# Mutating a nanobody against endoribonuclease YbeY

The target is endoribonuclease YbeY from a Paceibacterota bacterium.

Target sequence: MLRPDTISIINQTKGKLPRLPFANIKDKILGKKYELSIVFLEDKEIKKINKKYRGKNKPTNVLSFSLAENSGEILLAPDVIKKEAPKFGMNIKNFTGFLIIHGMLHLLGFDHGSTMEAKEEKWKKYFHIK

Starting nanobody, numbered sequentially along the chain: QVQLQESGGGLVQAGGSLRLSCAASGNVSRIHTTGWYRQAPGKERELVASISIVDITNYADSVKGRFTISRDNAKNTVYLQMNSLKPEDTAVYYCAARELFKGYTNPNSAENYQYWGQGTQVTVSS

Modelled complex:
């Protein structure tokens, strides 16, 4: 039996995922021992989750959940990402990469602010995102 | 060690409803996703619905709009509400649970589920 990696990427949508180095991004930001699940969801599914856990009855582009000390889950909505990417001056691939970095920093305990923004810019440059 | 106990199966007329329950006991903190599989005579076991600890759900196309999976964390119980039942829904229904899946393969494949109940018969008469 093959042993699974420390990353899982699950697409529950009908679209194609952007080609990103998900495993490399996870290993650099969260560490090789961190167990990460990334799930791409339809708008209606992430809306239900956003309502239950954040109290917001609307789709969102990304949600992050710390499951354990070295385990977490990032949920992404590709259709929301597609609509919002132009507003940030990014293509879909780069905006998805940014949101994954953003989600991982939240899993590390960072909150929105100048420190998080600086780390986001560092990792965007490192992974050639935008 | 996780134990799963199903209840709620039985005989029902077409168009009717049933609610299956799956109560988990033992080391329940190991569970990430709980699902219902069914197997009709002469057919492969198939996923019906699943729900994760962050409420990600998945449904077979054949049951969408008719079946709803939900969970009650306080009772360590997952429910399958089955409405508008059809004779084609007749099968043994199994509760199954898995730990966090890692990798790029299909996490809903039955081989990725470590814990299984005994099964409960659902029979839908025309």
């Amino acid at each position: 039996m093959l042993r699974p990696d420390t990353i899982s990427i699950i697409n529950q949508t009908k679209g194609k995922l952007p080609r990103l180095p998900f495993a490399n991004i996870k290993d650099k930001i969260l560490g090789k021992k961190y167990e990460l699940s990334i799930v791409f969801l339809e708008d209606k599914e992430i809306k239900k989750i956003n309502k239950k856990y954040r109290g917001k009855n609307k789709p969102t582009n990304v949600l992050s959940f710390s499951l354990a000390e070295n385990s977490g889950e990032i949920l992404l909505a590709p259709d929301v990402i597609k609509k919002e990417a132009p507003k940030f001056g990014m293509n879909i691939k780069n905006f998805t990469g940014f949101l994954i970095i953003h989600g991982m920093l939240h899993l590390l305990g960072f909150d929105h602010g100048s420190t998080m923004e600086a780390k986001e810019e560092k990792w965007k440059k490192y992974f050639h995102i935008k | 060690q996780v134990q799963l106990q199903e209840s709620g199966g039985g005989l029902v007329q077409a168009g009717g409803s049933l609610r299956l329950s799956c109560a988990a006991s033992g080391n329940v903190s190991r569970i990430h996703t709980t699902g219902w599989y069914r197997q009709a005579p002469g057919k492969e076991r198939e996923l019906v619905a699943s729900i994760s600890i962050v409420d990600i759900t998945n449904y077979a196309d054949s049951v969408k709009g008719r079946f709803t999976i939900s969970r009650d964390n306080a009772k360590n119980t997952v429910y399958l509400q089955m409405n508008s039942l059809k004779p084609e829904d007749t099968a043994v229904y199994y509760c199954a649970a898995r730990e966090l899946f890692k990798g790029y393969t299909n996490p809903n494949s039955a081989e990725n589920y470590q814990y299984w109940g005994q099964g409960t018969q659902v029979t839908v008469s025309s």

All structures and binding effects here are computed rather than measured, so however plausible they look, they remain predictions.

## 1. I56→V + L100→S

How does predicted affinity change with I56→V + L100→S?

It falls, and the starting nanobody remains the baseline. In CDR2, I56 rests against the target's strand residues V39, L41 and L75, and the shorter valine loses V39. Position 100 in CDR3 only grazes the target with either side chain. Binder T57 also loses its backbone hydrogen bond to target E45, and binder K102 its packing against target E35. Thinner packing may be the cause, but neither mutation is isolated.

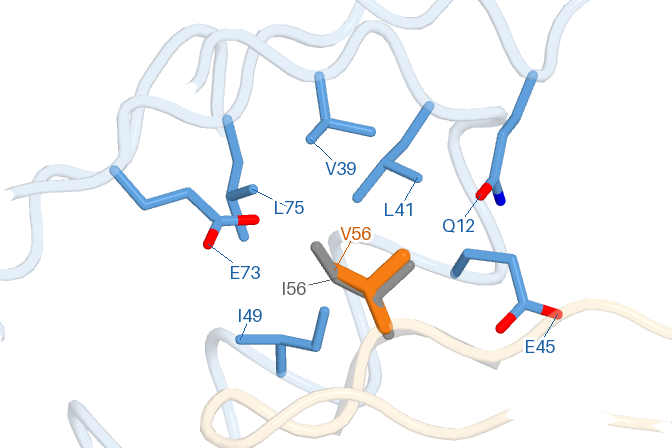
I56→V near target V39, L41 and L75, with the old side chain gray, the new one orange and target residues blue. The close-ups each come from a single predicted structure, whose polar contacts are dashed; some don't hold up in repeat predictions, and the text doesn't count them.

## 2. F101→L

Does the F101→L mutant show enhanced predicted affinity over the baseline?

Yes, it is enhanced, and this mutant becomes the baseline. Both residues make a backbone hydrogen bond from CDR3 to target S8, but leucine also packs against target I10. Its branched, nonpolar side chain may fit this strand more easily than a rigid ring.

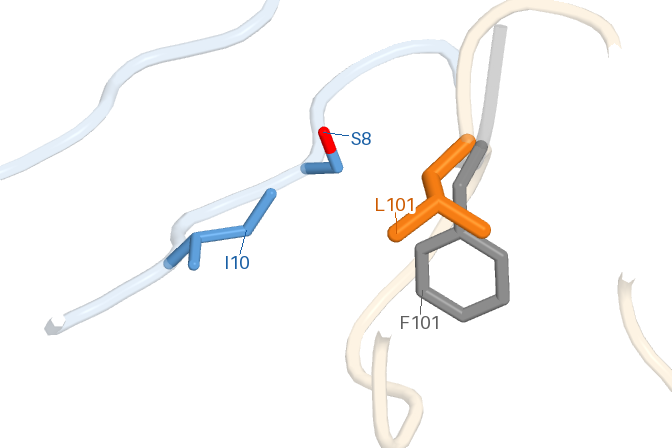
F101→L beside target S8 and I10.

## 3. D55→T + I56→R + K102→F + Y104→F

Can D55→T + I56→R + K102→F + Y104→F out-bind the baseline in the predictions?

No, it falls far short and is dropped. In the baseline, binder D55 and K102 form salt bridges with target K52 and E35, while binder I56 and Y104 cover nonpolar strand residues. The mutant cannot be placed reliably, so its contacts are unknown. Removing both bridging charges and aiming arginine at a hydrophobic patch are plausible costs.

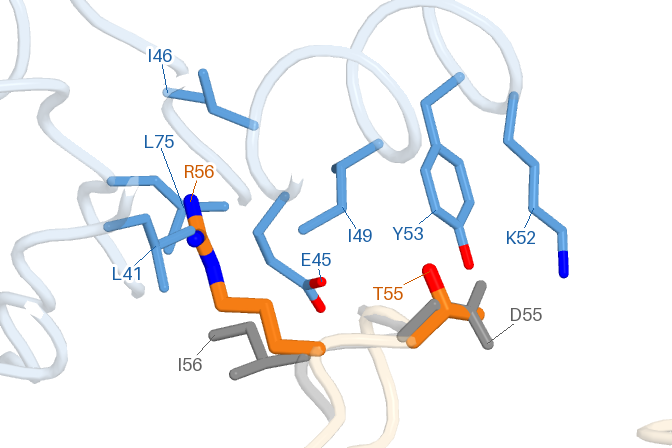
I56→R and D55→T overlaid on the baseline pose, near target L41, K52, Y53 and L75.

## 4. D55→R + T57→Q + G103→M + Y104→E

Does D55→R + T57→Q + G103→M + Y104→E do anything to predicted binding?

Yes, it weakens it greatly, so the baseline stays. Beforehand, binder T57 hydrogen-bonds to target Q12 and E45, binder G103 pairs backbones with target I7, and binder Y104 leans on target I9. No dependable pose emerges afterward. Arginine at 55 would bring a positive charge toward target K52, which may repel it, though any of the mutations could contribute.

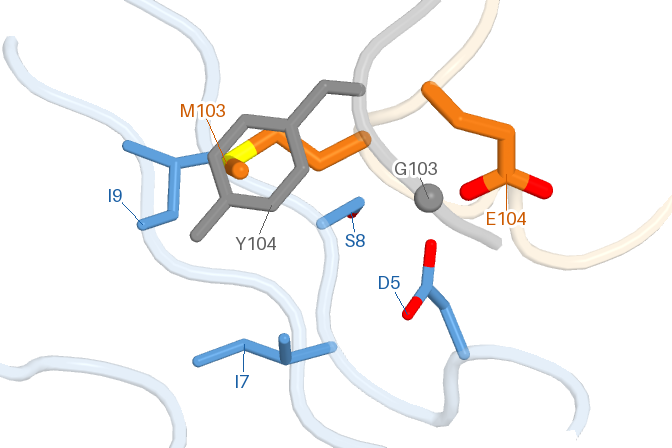
G103→M and Y104→E overlaid on the baseline pose, near target D5, I7, S8 and I9.

## 5. N58→Y + L100→E + L101→E + G103→S

What happens to predicted affinity with N58→Y + L100→E + L101→E + G103→S?

It falls steeply, and the mutant is set aside. In the baseline, binder L100 lies against target E35, S37 and L67, and binder L101 against target I10. Glutamates would put negative charge beside an acid and a hydrophobic side chain, probably a poor match. The mutant's placement is uncertain, however, and the other mutations may matter too.

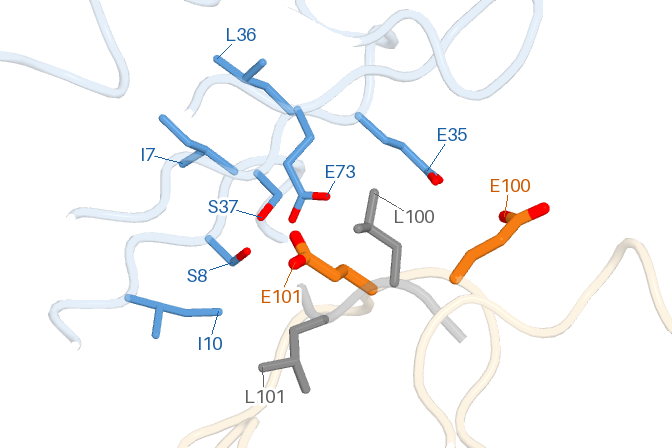
L100→E and L101→E overlaid on the baseline pose, near target I10, E35 and S37.

## 6. D55→G

Does D55→G show enhanced predicted affinity over the baseline?

No, it is diminished, and aspartate stays. Binder D55 packs against a target helix, forming a salt bridge with its K52 and a hydrogen bond with its Y53. Glycine merely brushes that region. The binder's framework R71 also loses its hydrogen bond to target Y53. Apparently neither relief from the like-charge pairing of R71 with target K52 nor a new backbone bond from binder V54 to target Y53 compensates.

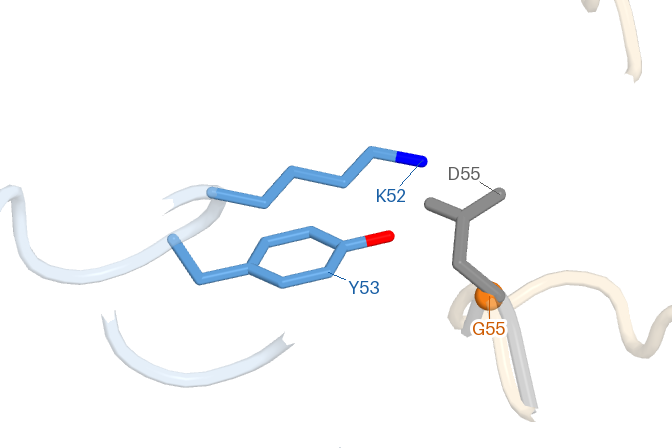
D55→G beside target K52 and Y53.

## 7. H32→R + G103→Y

Is H32→R + G103→Y expected to out-bind the baseline?

No, it falls far short and is not kept. In CDR1, H32 hydrogen-bonds to target E73, whereas arginine bonds to the target's S37, S71 and E35 backbone and rests on its L67. Tyrosine at 103 exchanges a backbone bond with target I7 for packing against I7 and I9. The salt bridge to target E35 passes from binder K102 to binder R30. The new contacts seem to be worth less than those they displace.

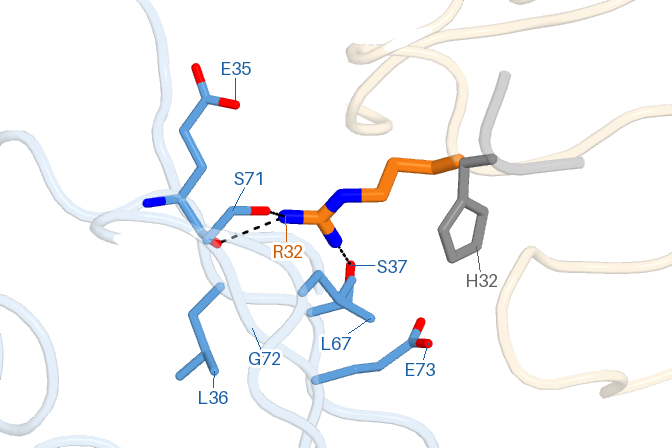
H32→R among target E35, S37, L67, S71 and E73.

## 8. D55→N

Does D55→N affect predicted binding at all?

Yes, it weakens it sharply, and D55 is retained. Asparagine has nearly the shape of aspartate but lacks the charge for a salt bridge with target K52, and the mutant finds no convincing pose. The charge probably matters. It cannot be the whole explanation, since glycine also lacks it and costs less.

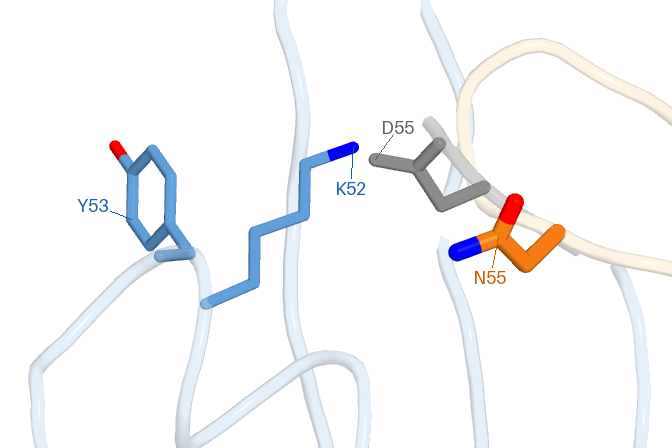
D55→N beside target K52 and Y53.

## 9. G103→S

How does predicted affinity respond to G103→S?

It falls, leaving the baseline unchanged. Binder G103 makes a backbone-to-backbone hydrogen bond with target I7, while serine only skims target D5, I7 and S8. Binder L101 also slips off target I10. Adding a side chain may shift this stretch of CDR3 without providing a replacement bond to the strand.

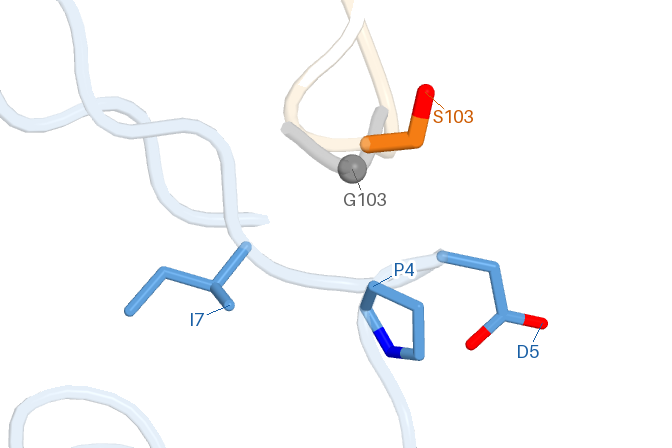
G103→S near target P4, D5 and I7.

## 10. Y104→R

Does the Y104→R mutant show enhanced predicted affinity?

No, it is comparable, and the baseline stands. Tyrosine packs against target I9, whereas arginine makes only glancing contact with target D5 and I9. This suggests that the ring's packing contributes little.

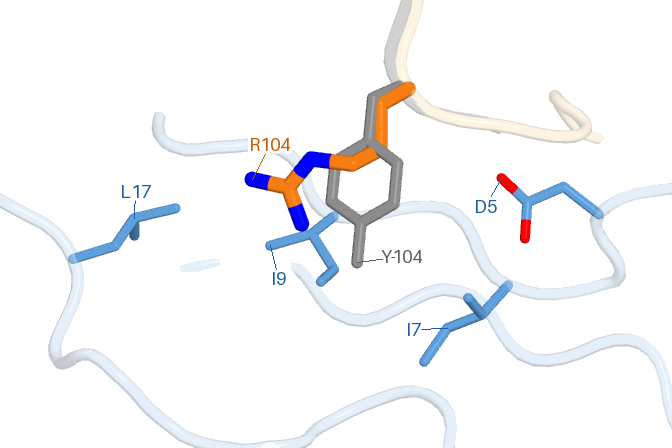
Y104→R near target D5, I7, I9 and L17.

## 11. H32→R + V54→I + D55→G + K102→R

Can H32→R + V54→I + D55→G + K102→R out-bind the baseline, as modelled?

No, it falls short and is discarded. Isoleucine at 54 extends valine's packing from target F65 to Y53, E73 and L75, and binder R32 again leaves target E73 for E35, S37, L67 and S71. However, binder positions 55 and 102 lose their salt bridges, with R102 resting on target D5 and binder R30 taking over target E35. The extra packing apparently fails to offset the lost polar contacts.

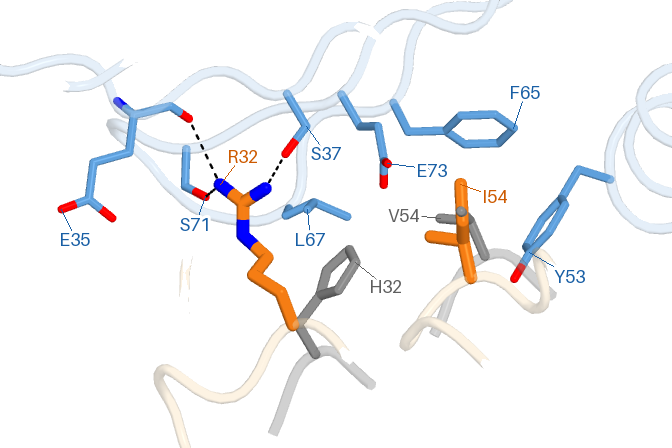
V54→I and H32→R among target E35, S37, Y53, F65 and E73.

## 12. V54→Y + D55→W

Does V54→Y + D55→W do anything to computed binding?

Yes, it weakens it severely, and neither mutation is kept. Binder V54 normally sits against target F65, with binder D55 engaging target K52 and Y53. Adjacent aromatic rings may crowd this site, besides removing the acid, but there is no trustworthy pose to confirm it.

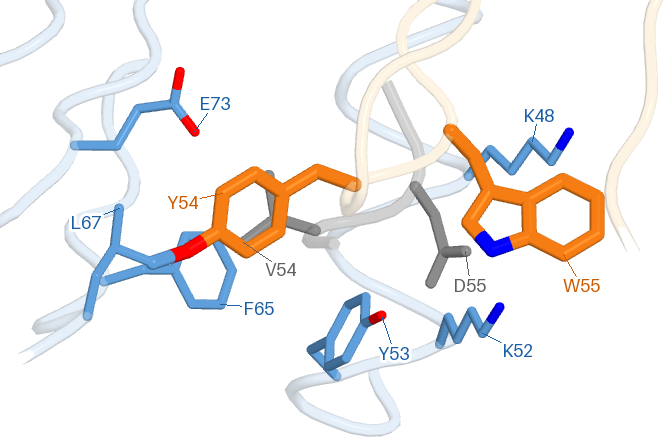
V54→Y and D55→W overlaid on the baseline pose, near target K52, Y53 and F65.

## 13. H32→Y + N58→Q

What change in predicted affinity follows H32→Y + N58→Q?

It drops a long way, so the baseline holds. Binder H32 hydrogen-bonds to target E73, while binder N58 hardly reaches target Q12. The larger tyrosine may fit poorly near E73, but the mutant's contacts are unresolved and the two effects cannot be separated.

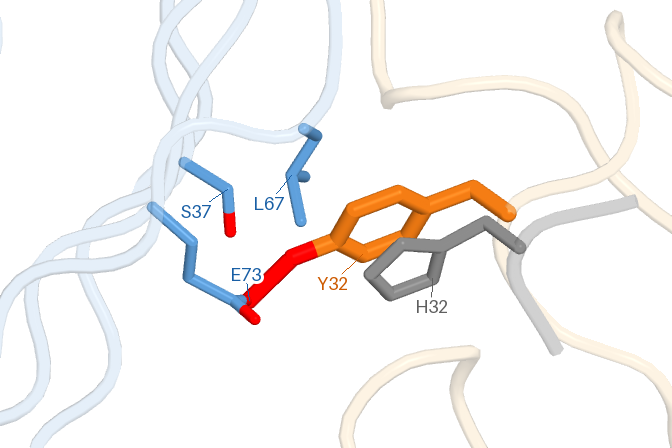
H32→Y near target S37, L67 and E73.

## 14. K102→P

Is predicted affinity enhanced in the K102→P mutant?

No, it is greatly diminished, and lysine stays. Proline gives up the salt bridge with target E35 for a faint contact with target D5, and binder L101 loses its packing against target I10. Proline also restricts the backbone and has no amide hydrogen to donate, so both charge and loop shape may be involved.

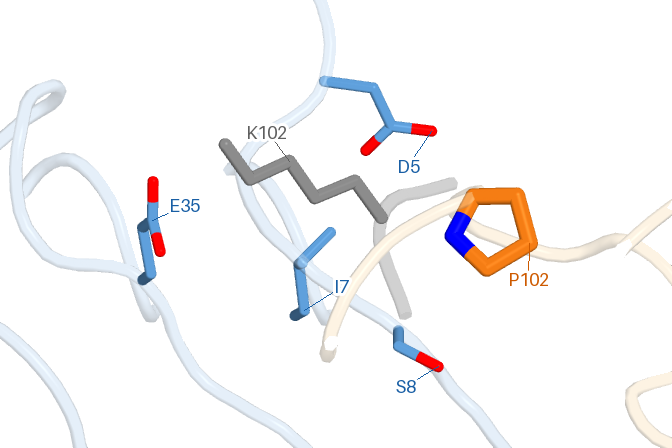
K102→P near target D5, I7, S8 and E35.

## 15. G103→Y + Y104→N

Can G103→Y + Y104→N out-bind the baseline in the predictions?

Yes, it can, and it becomes the new baseline. Tyrosine at 103 lies against the target's loop residue D5, and the backbone pairing with target I7 moves from binder position 103 to K102. Asparagine at 104 replaces packing against target I9 with a hydrogen bond to its backbone. Binder I53 and L101 lose their packing against target L67 and I10, respectively.

Better hydrogen bonding along the strand may outweigh those losses. G103→Y fares very differently beside H32→R, so context seems to matter, and the credit goes to the pair.

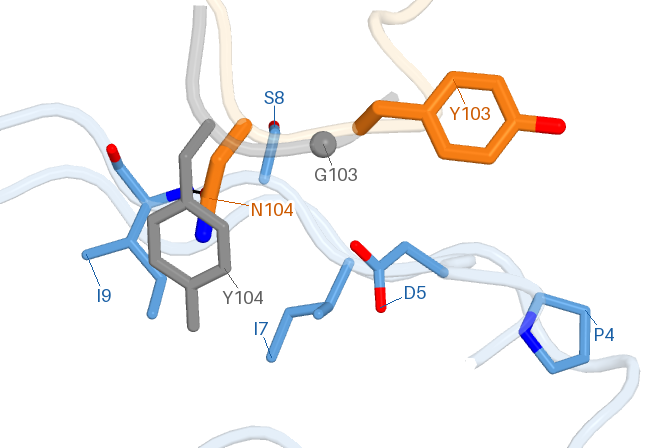
G103→Y and Y104→N along target D5, I7, S8 and I9.

## 16. V54→I + D55→G + K102→L + Y103→V

Does V54→I + D55→G + K102→L + Y103→V alter predicted binding at all?

Yes, it weakens it greatly, and the mutant is dropped. Binder V54 and Y103 previously rest on target F65 and D5, and their replacements cannot be located with confidence. Glycine and leucine cannot form the salt bridges to target K52 and E35, which is a likely part of the loss.

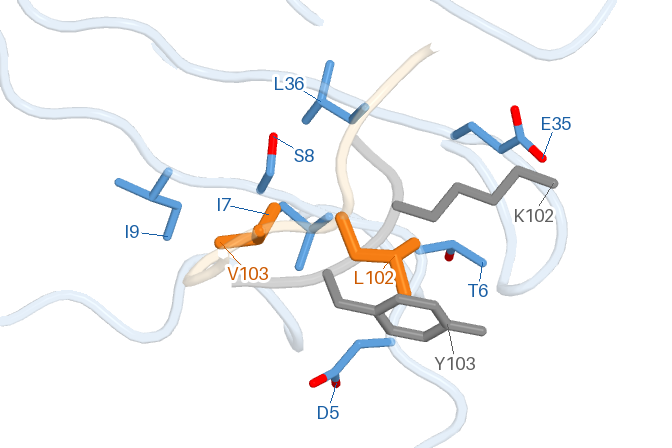
K102→L and Y103→V overlaid on the baseline pose, near target D5, I7 and E35.

## 17. I53→V + N58→V

How does predicted affinity change with I53→V + N58→V?

It falls, and the baseline is kept. The mutated CDR2 sites explain little: position 53 keeps its backbone bond to target Y53, and 58 still only grazes target Q12. Elsewhere, binder T57 loses its backbone bond to Q12, and binder K102 loses its pairing with target I7 and packing against target E35. These indirect losses may outweigh binder L101's new contacts with target T6, I7 and E35.

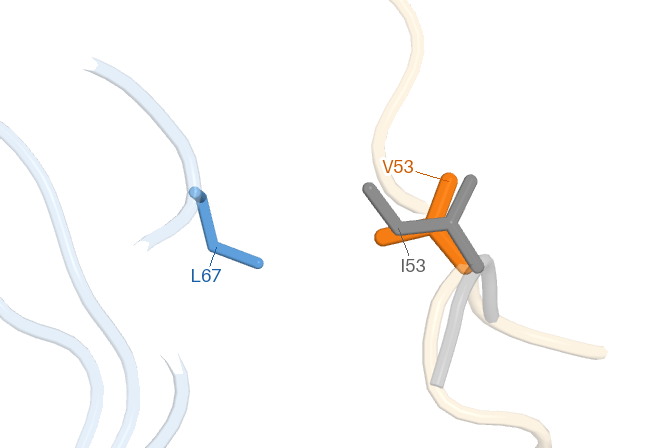
I53→V beside target L67.

## 18. I53→V + I56→V + Y103→H + N106→D

Does I53→V + I56→V + Y103→H + N106→D show enhanced predicted affinity over the baseline?

Yes, it is enhanced, and all four mutations are carried forward. Binder V53 preserves the backbone bond to target Y53, and binder V56 keeps target L41 and L75 while losing V39. Histidine at 103 touches the target only lightly where tyrosine packs against its D5, and position 106 has no lasting contact before or after. The contacts do not explain the gain, and no single mutation can claim it.

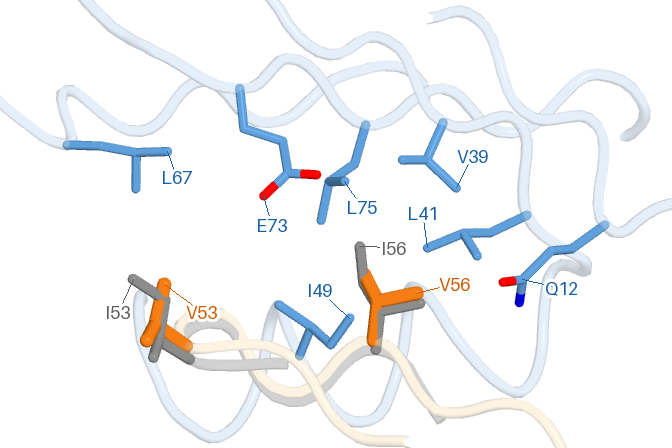
I56→V and I53→V near target V39, L41, L67 and L75.

## The resulting design

Mutant 18 is the best overall and is predicted to bind far better than the start, with a confidently modelled interface. It carries I53→V + I56→V + F101→L + G103→H + Y104→N + N106→D.

Final sequence: QVQLQESGGGLVQAGGSLRLSCAASGNVSRIHTTGWYRQAPGKERELVASISVVDVTNYADSVKGRFTISRDNAKNTVYLQMNSLKPEDTAVYYCAARELLKHNTDPNSAENYQYWGQGTQVTVSS

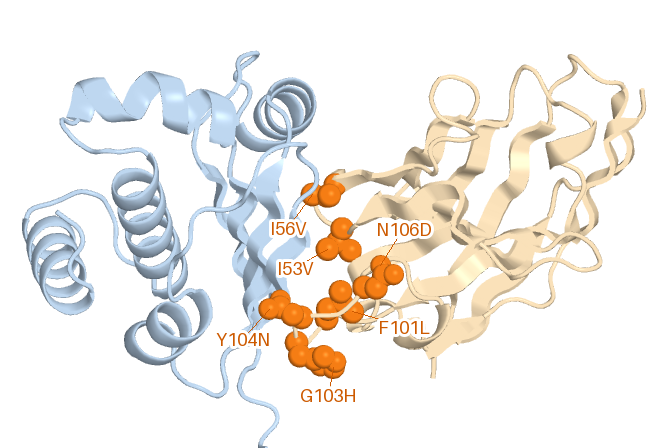
The whole final complex, with the target pale blue, the binder pale orange and side chains that differ from the start as orange spheres.

## What this target wants

The predictions favor two charged anchors: aspartate at binder position 55, facing target K52 and Y53, and lysine at 102, facing target E35. Every mutant that replaces either fares worse, including those with a single mutation.

In CDR2, they favor compact nonpolar side chains, with binder V54 against target F65 and valine or isoleucine at 56 against target L41 and L75. The best design also keeps hydrogen bonds from binder H32 to target E73, binder T57 to target Q12, and binder V53 and R71 to target Y53.

In CDR3, they favor hydrogen bonds to the backbone of the target's I7 and I9, supplied by the binder's K102 backbone and N104. Binder L100 adds packing against target E35 and L67, and binder P107 against target I10. Leucine is preferred to phenylalanine at 101, although its own I10 contact does not persist, and the choice at 103 appears to depend on accompanying mutations.

The predictions disfavor a neutral residue at 55 and proline at 102. Less certainly, because these appear only in combinations, they disfavor larger residues at 32, aromatic rings at 54 and 55, and charges at 56, 100 or 101.